The target is a uracil-DNA glycosylase-like domain-containing protein from Bacteroidota.

Target sequence: MNRITLKPFVRENLDILFVGLNPAVISNQKGHYFSVKQSFWNQLYKSGLILKEVDKEYADECIFGDTVFNINQRNFGITDLVTNIANSNSTEVTPTINDCIQLERTILEYKPKVAIILHSKVLKIFIHKHLGLKKKYFSNCGNMGQLLRNSDTTFFNIAFPHGNAIPDAAKIERYKEVKEFILK

Starting nanobody, numbered sequentially along its chain: EVQLVESGGGVVQPGGSLRLSCAASGFTISKDAMYWYRQAAGIERELIAYIFPGGLTNYVDSVKGRFTISRDNSENTMYLQMNSLRAEDTGLYYCARREDLRGDNPRKPSAMDHWGQGTLVTVSS

Predicted complex (target, then binder):
């Protein structure tokens, strides 16, 4: 059975909310975030955000569904900008205004300490266009500060784990910056 | 229909050992987080050990080093090996499944979507 979308891991008291663009086809079929490639989980491990190497097949359940393997038992969650379309080709994914409204509402309701924007299209469409910010942020730029009125959530942009020219080490360094931010 | 059936409980002397089984049907046990809880009379169920789909395990401090959780995927069965048993280990032992990990507190009993009926462990001299 091919599910349309992955159920998000979103709740109160998140230290980090990861925000992707949309479910990839194979990850959606498996029912697990980041279950096709190991790169995301390796980057979290090498940065020290998670304390154990985890197998991609079911890693989301122990890292987003629990805190026991997260640094200082910090609370991590994940969602996507586009939740109703599974597609592995991001050029074919067109976020709607309702997608952006719903993501903003989720962040305002659950108030994560940090929101990590994991995709350049989310950076372009949600951050630049929907929020209407004058400042332009570049891919893998790290800390973008507090971008929503009436919210203390700090936004970070970290490049997608694979499929781009940004080196693994540069992504890991941004995750280390997030780690230092949430631990202070 | 999801079912969980515990077995292997019994009466044992302090310092003894027991092995509990949790036979699962209606789902593949390796694809969900699986939990062992225990309940002493008049007390809320307490988490003691659990195993994630990928095989990583965790234990509460009071059982760490004495209890071992494992699975046999070919038999669709989870186990709890209990060594060096103490009087305070007496209680009704439940296995539980957590299909949906999106809850407020992922280790509270309210986060479990299915429970077995329990197997009684009595540790007495």

All structures here are computed, so every effect on binding is a prediction, not a measurement.

Is the Asn58Tyr variant predicted to weaken or strengthen the binder's association with the target?

It does neither. Binder position 58, in CDR2, rests against target Val68 as either asparagine or tyrosine. The larger ring finds no new partner, and binder Leu101 loses its contact with target Gly65. The starting sequence remains the working design.

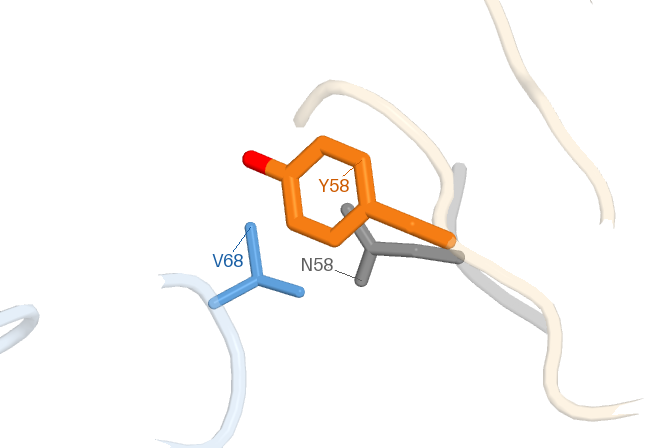
Asn58Tyr beside target Val68, with the old side chain in gray, the new one in orange and the target in blue. Here and below, any dashes link polar atoms that lie close in one sampled model; the discussion ignores those that don't recur across predictions.

Is the Asn58Leu + Gly103Asp + Pro106Ala variant worth pursuing for predicted binding?

No, it is expected to bind far worse and is dropped. Beforehand, binder Asn58 touches target Val68, while in CDR3 Gly103 grazes target Arg11 and Pro106 lies against target Gly65 and Asp66. The variant cannot be placed reliably on the target. Losing a rigid proline may unsettle the loop, but the three effects cannot be separated here.

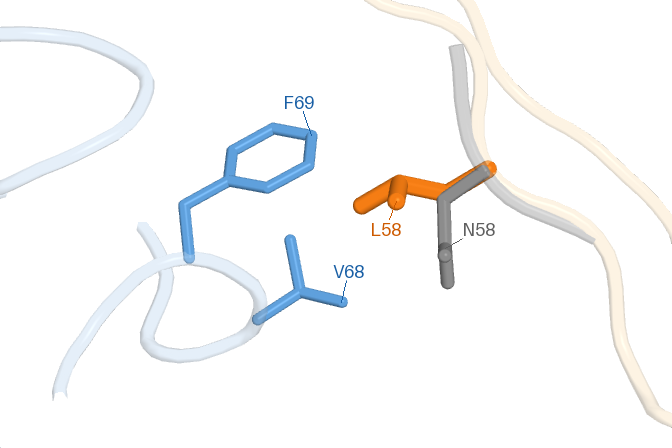
Asn58Leu near target Val68 and Phe69, with the variant laid onto the earlier pose.

Does Phe52Pro + Gly103Gln weaken or strengthen modelled binding?

It weakens it greatly, and neither replacement is kept. Binder Phe52, in CDR2, normally nestles among target Glu61, Cys62, Asp66, Val68 and Phe69, whereas Gly103 only brushes target Arg11. No dependable pose emerges for the variant. Proline lacks the broad aromatic face and restricts the backbone, making it the likelier cause, though glutamine may contribute.

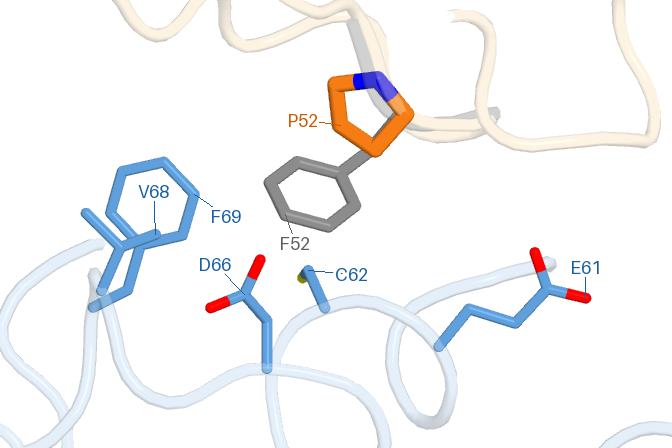
Phe52Pro overlaid on the earlier pose, among target Glu61, Cys62, Asp66, Val68 and Phe69.

True or false: Asn58Tyr + Leu101Pro + Arg102Tyr would boost the binder's predicted affinity.

True, computed affinity goes up, and this becomes the working design. In CDR3, Leu101 touches target Glu61 and Gly65; proline keeps Glu61 and trades Gly65 for target Phe9. Binder Tyr102 lies along target Lys7, Pro8 and Phe9 as arginine does, but without the hydrogen bond to the Lys7 backbone. Binder Tyr58 keeps the contact with target Val68, and binder Pro53 loses target Glu61.

Since Asn58Tyr alone is neutral, the gain probably involves the CDR3 pair. Proline may steady the loop while tyrosine offers a flat surface to the target's nonpolar rings.

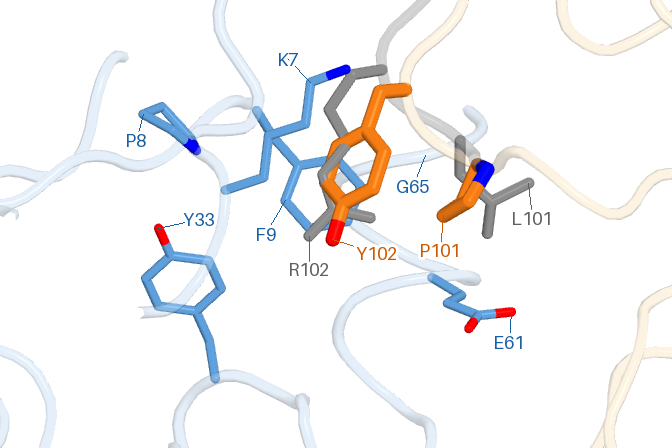
Arg102Tyr and Leu101Pro, with target residues including Lys7, Pro8, Phe9, Glu61 and Gly65.

Is the Lys31Gly + Tyr50Phe + Leu56Val variant expected to weaken or strengthen association with the target?

It weakens it sharply, leaving no trustworthy pose, and is set aside. In the working design, CDR1 Lys31 skims target Tyr58. In CDR2, Tyr50 hydrogen-bonds to target Asp66, and Leu56 meets target Val54 and Phe69. Phenylalanine lacks the hydroxyl for that bond, valine has less reach, and glycine loosens the backbone. Any of these could matter.

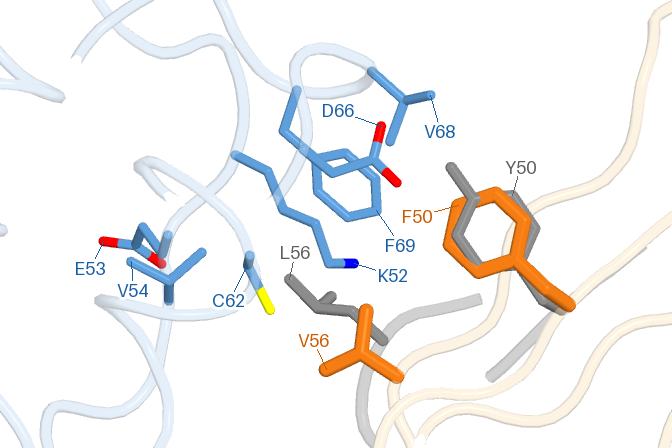
Leu56Val and Tyr50Phe, with target residues including Val54, Asp66 and Phe69.

Do the predictions make Tyr50Gln + Phe52Ile + Asp104Glu worth pursuing?

No, modelled binding is worse, so the working design stands. Binder Gln50 still hydrogen-bonds to target Asp66, though its packing shifts to target Val68. Binder Ile52 retains target Cys62 but gives up Asp66, Val68 and Phe69. In CDR3, position 104 loses its faint touch on target Arg11, and Arg107 loses a hydrogen bond to target Thr67. Reduced coverage at 52 is a plausible cause, but is not isolated.

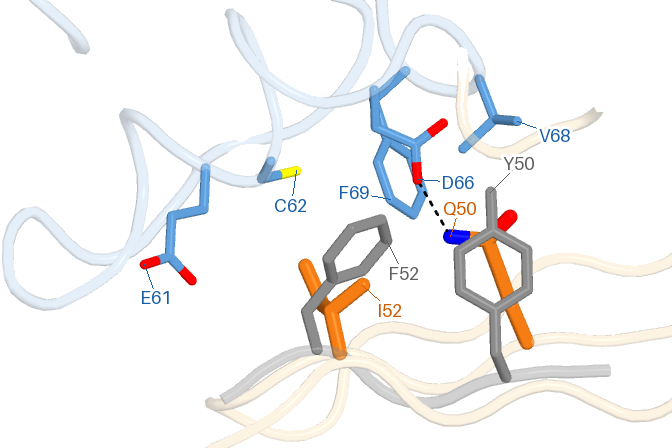
Phe52Ile and Tyr50Gln beside target Glu61, Cys62, Asp66, Val68 and Phe69.

Does Tyr35Asn + Arg107His weaken or strengthen computed binding?

It weakens it severely, and both replacements are discarded. Binder Arg107 forms a salt bridge with target Asp66, hydrogen-bonds to Thr67 and leans on Val68. Histidine, shorter and mostly uncharged, probably cannot do all this, although the variant's placement is too uncertain to inspect. Binder Tyr35, in CDR1, has no lasting target contact but might support the neighboring loops.

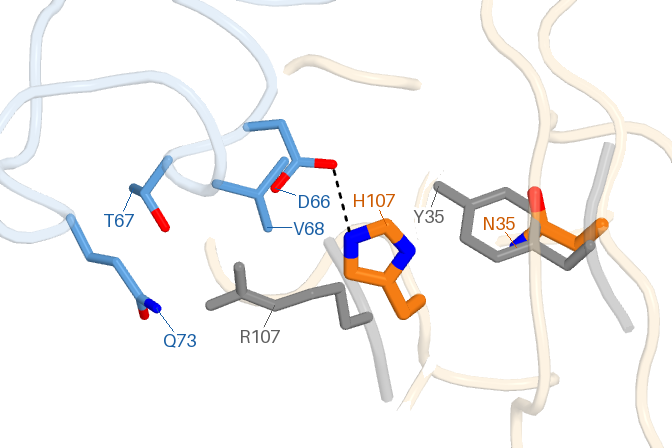
Arg107His and Tyr35Asn, with target Asp66, Thr67, Val68 and Gln73.

True or false: Phe52Glu would raise the binder's modelled affinity.

False; predicted affinity falls steeply, and Phe52 stays. This replacement alone is enough to leave the binder without a credible pose. It removes a ring lying against target Cys62, Asp66, Val68 and Phe69. A carboxylate would probably cover that partly nonpolar patch poorly and be repelled by target Glu61 and Asp66.

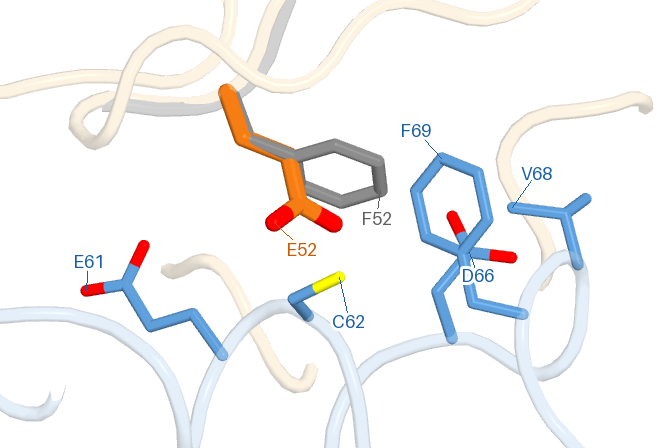
Phe52Glu laid onto the earlier pose, with target Glu61, Cys62, Asp66, Val68 and Phe69.

Does the Pro53Ser + Glu99Lys variant weaken or strengthen the predicted association?

It strengthens it, and both replacements join the working design. In CDR2, Pro53 simply rests on target Tyr58, whereas serine hydrogen-bonds to target Glu61 through both backbone and side chain. Proline has neither the amide hydrogen nor the hydroxyl for this. Binder Phe52 also gains contact with target Glu61. These changes suggest that serine drives the gain. CDR3 position 99 makes no consistent target contact before or after, but its charge reversal could help near an acidic surface.

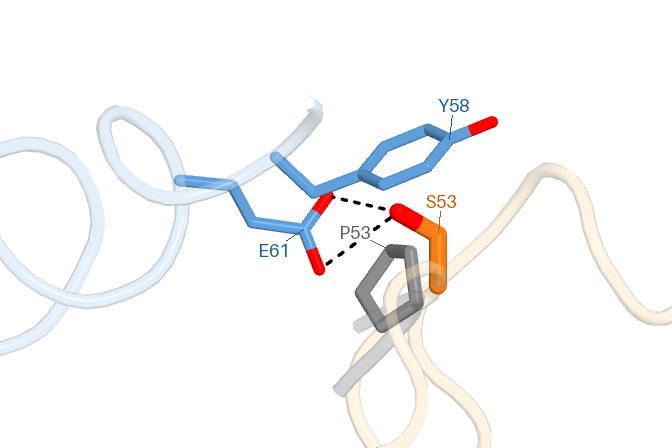
Pro53Ser beside target Tyr58 and Glu61.

Is the Phe52Thr variant worth pursuing for modelled binding?

No, it is predicted to bind far worse and is not kept. The binder's ring spans target Glu61, Cys62, Asp66, Val68 and Phe69, and with threonine no convincing complex forms. Threonine is uncharged, so repulsion cannot explain every loss at this position. The common thread appears to be removal of a large aromatic surface.

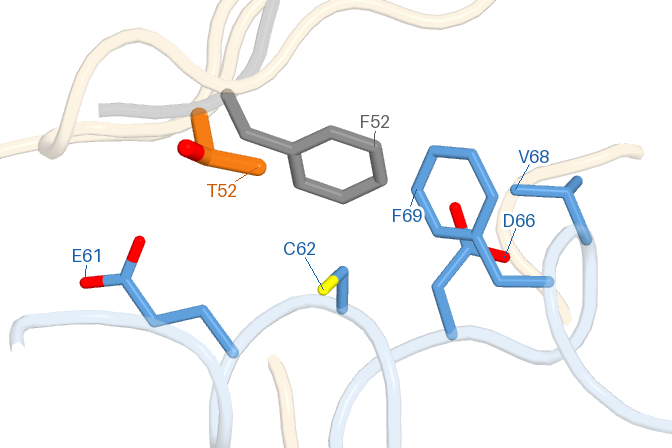
Phe52Thr among target Glu61, Cys62, Asp66, Val68 and Phe69.

Does Ile29Phe weaken or strengthen predicted binding?

Neither; it holds about steady, and the working design keeps isoleucine. Neither side chain at this CDR1 position makes sustained contact with the target, so the extra bulk seems to add nothing to the interface.

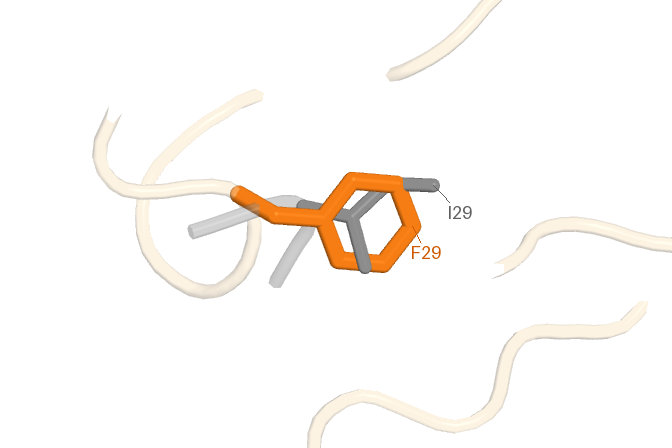
Ile29Phe, with the old binder laid onto the new pose and no target residue close enough to draw.

True or false: Phe52Ile + Pro101Thr + Arg107Gln would boost computed affinity.

False; expected affinity drops a long way, and the variant is dropped. It alters the binder's Phe52 ring, the Pro101 contact with target Phe9, and the Arg107 charge that pairs with target Asp66. Its pose is too doubtful to reveal new contacts. Disturbing several anchors at once may explain why it fares worse than the earlier variant containing Phe52Ile.

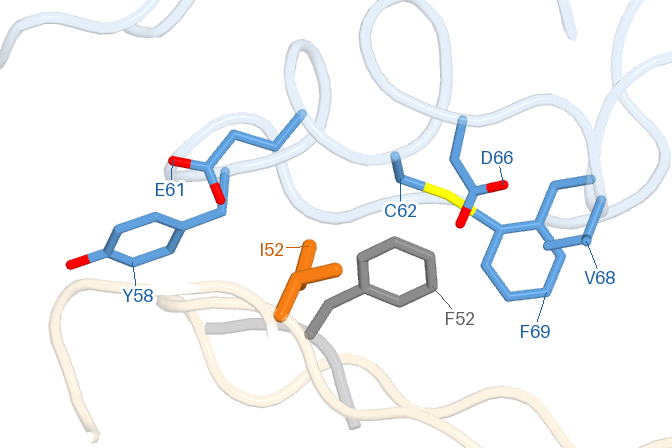
Phe52Ile with target Tyr58, Glu61, Cys62, Asp66, Val68 and Phe69.

Is the Pro101Glu + Tyr102Phe variant predicted to loosen or tighten the binder's hold on the target?

It loosens it, so neither replacement is carried forward. Binder position 101 loses target Phe9 and finds no regular partner, while the ring at 102 leaves target Lys7 and Phe9 for Gly65. The loop may shift because it loses proline's rigidity, gains a negative charge near target Glu61, or lacks the tyrosine hydroxyl.

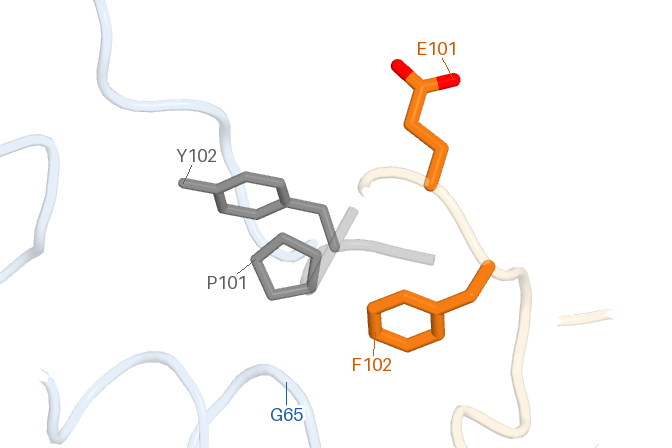
Tyr102Phe and Pro101Glu with target Gly65, the old binder laid onto the new pose.

Is the Gly103Asp variant worth pursuing for predicted binding?

Not for binding, which is modelled as essentially unchanged, so glycine stays. Binder Gly103 grazes target Arg11, yet aspartate forms no salt bridge there or any other persistent contact. Binder Tyr102 gains a hydrogen bond to the target Lys7 backbone without evident benefit. This suggests that the earlier loss with Asn58Leu + Gly103Asp + Pro106Ala owes more to the other replacements, although the surrounding sequence now differs.

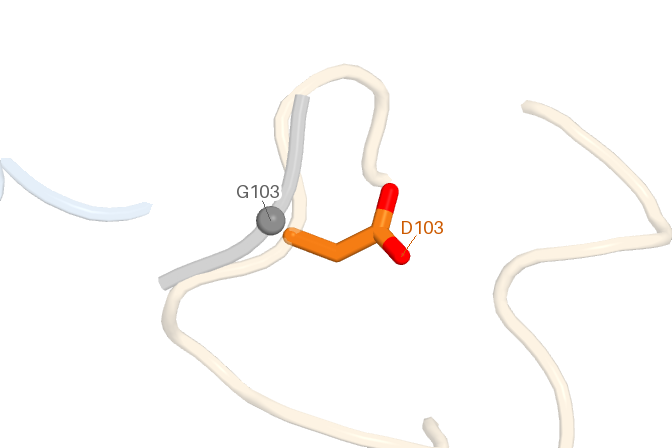
Gly103Asp, with no target residue near enough to show.

Does Asp32Tyr weaken or strengthen modelled binding?

It strengthens it, and Tyr32 enters the working design. Neither residue at this CDR1 position touches the target consistently, and binder Phe52 loses its contact with target Glu61. The contacts do not explain the gain.

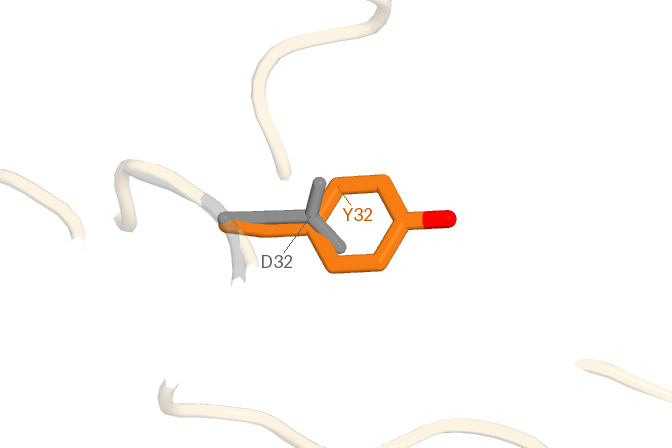
Asp32Tyr, with no target residue within drawing range.

True or false: Asp104Gln would increase the binder's predicted affinity.

False; computed affinity stays about level, and Asp104 is retained. Binder Gln104 settles against target Arg11, which aspartate only brushes. The closer fit may be offset by lost charge attraction, or this contact may simply matter little.

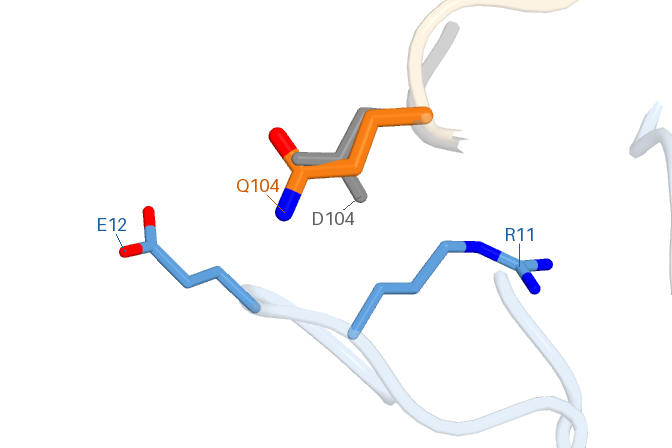
Asp104Gln beside target Arg11 and Glu12.

The best design overall carries Asp32Tyr + Pro53Ser + Asn58Tyr + Glu99Lys + Leu101Pro + Arg102Tyr. It is predicted to bind far better than the starting nanobody, with a confidently modelled interface.

Final sequence: EVQLVESGGGVVQPGGSLRLSCAASGFTISKYAMYWYRQAAGIERELIAYIFSGGLTYYVDSVKGRFTISRDNSENTMYLQMNSLRAEDTGLYYCARRKDPYGDNPRKPSAMDHWGQGTLVTVSS

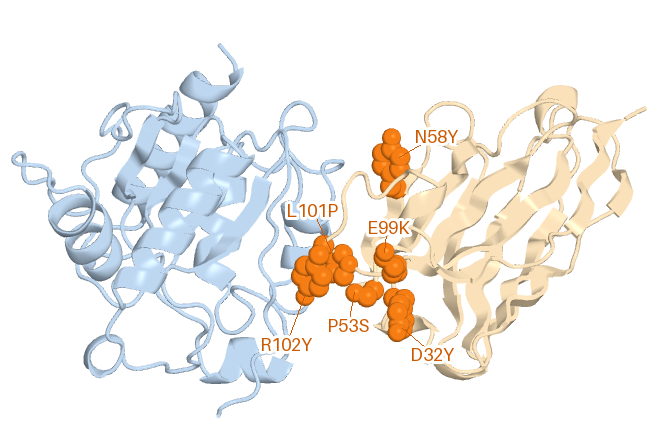
The final complex, with the target in pale blue, the binder in pale orange and side chains that differ from the start as orange spheres.

Against this target, the predictions favor an interface built from CDR2 and CDR3. The clearest preference is for binder Phe52, whose ring covers target Cys62, Asp66, Val68 and Phe69. Binder Leu56 and Tyr58 add packing on target Phe69 and Val68, though asparagine does about as well at 58 in the starting design. Around this patch, hydrogen-bond donors appear to suit the target: binder Tyr50 for target Asp66, Ser53 for Glu61, Arg98 for the Gly65 backbone, and Arg107 for Thr67. Arg107 also pairs with target Asp66 in earlier designs.

In CDR3, the favored side chains are rings, with Pro101 against target Phe9 and Glu61, Tyr102 against target Lys7 and Phe9, and Pro106 against target Asp66. Support for most of these choices comes from contacts or combined replacements, whereas binder Tyr32 helps on its own, for unclear reasons.

The predictions argue most firmly against a smaller or acidic residue at binder position 52. They also disfavor combinations that remove Tyr50, Pro101, Pro106 or Arg107, and show no gain from Phe29, Asp103 or Gln104 in the binder.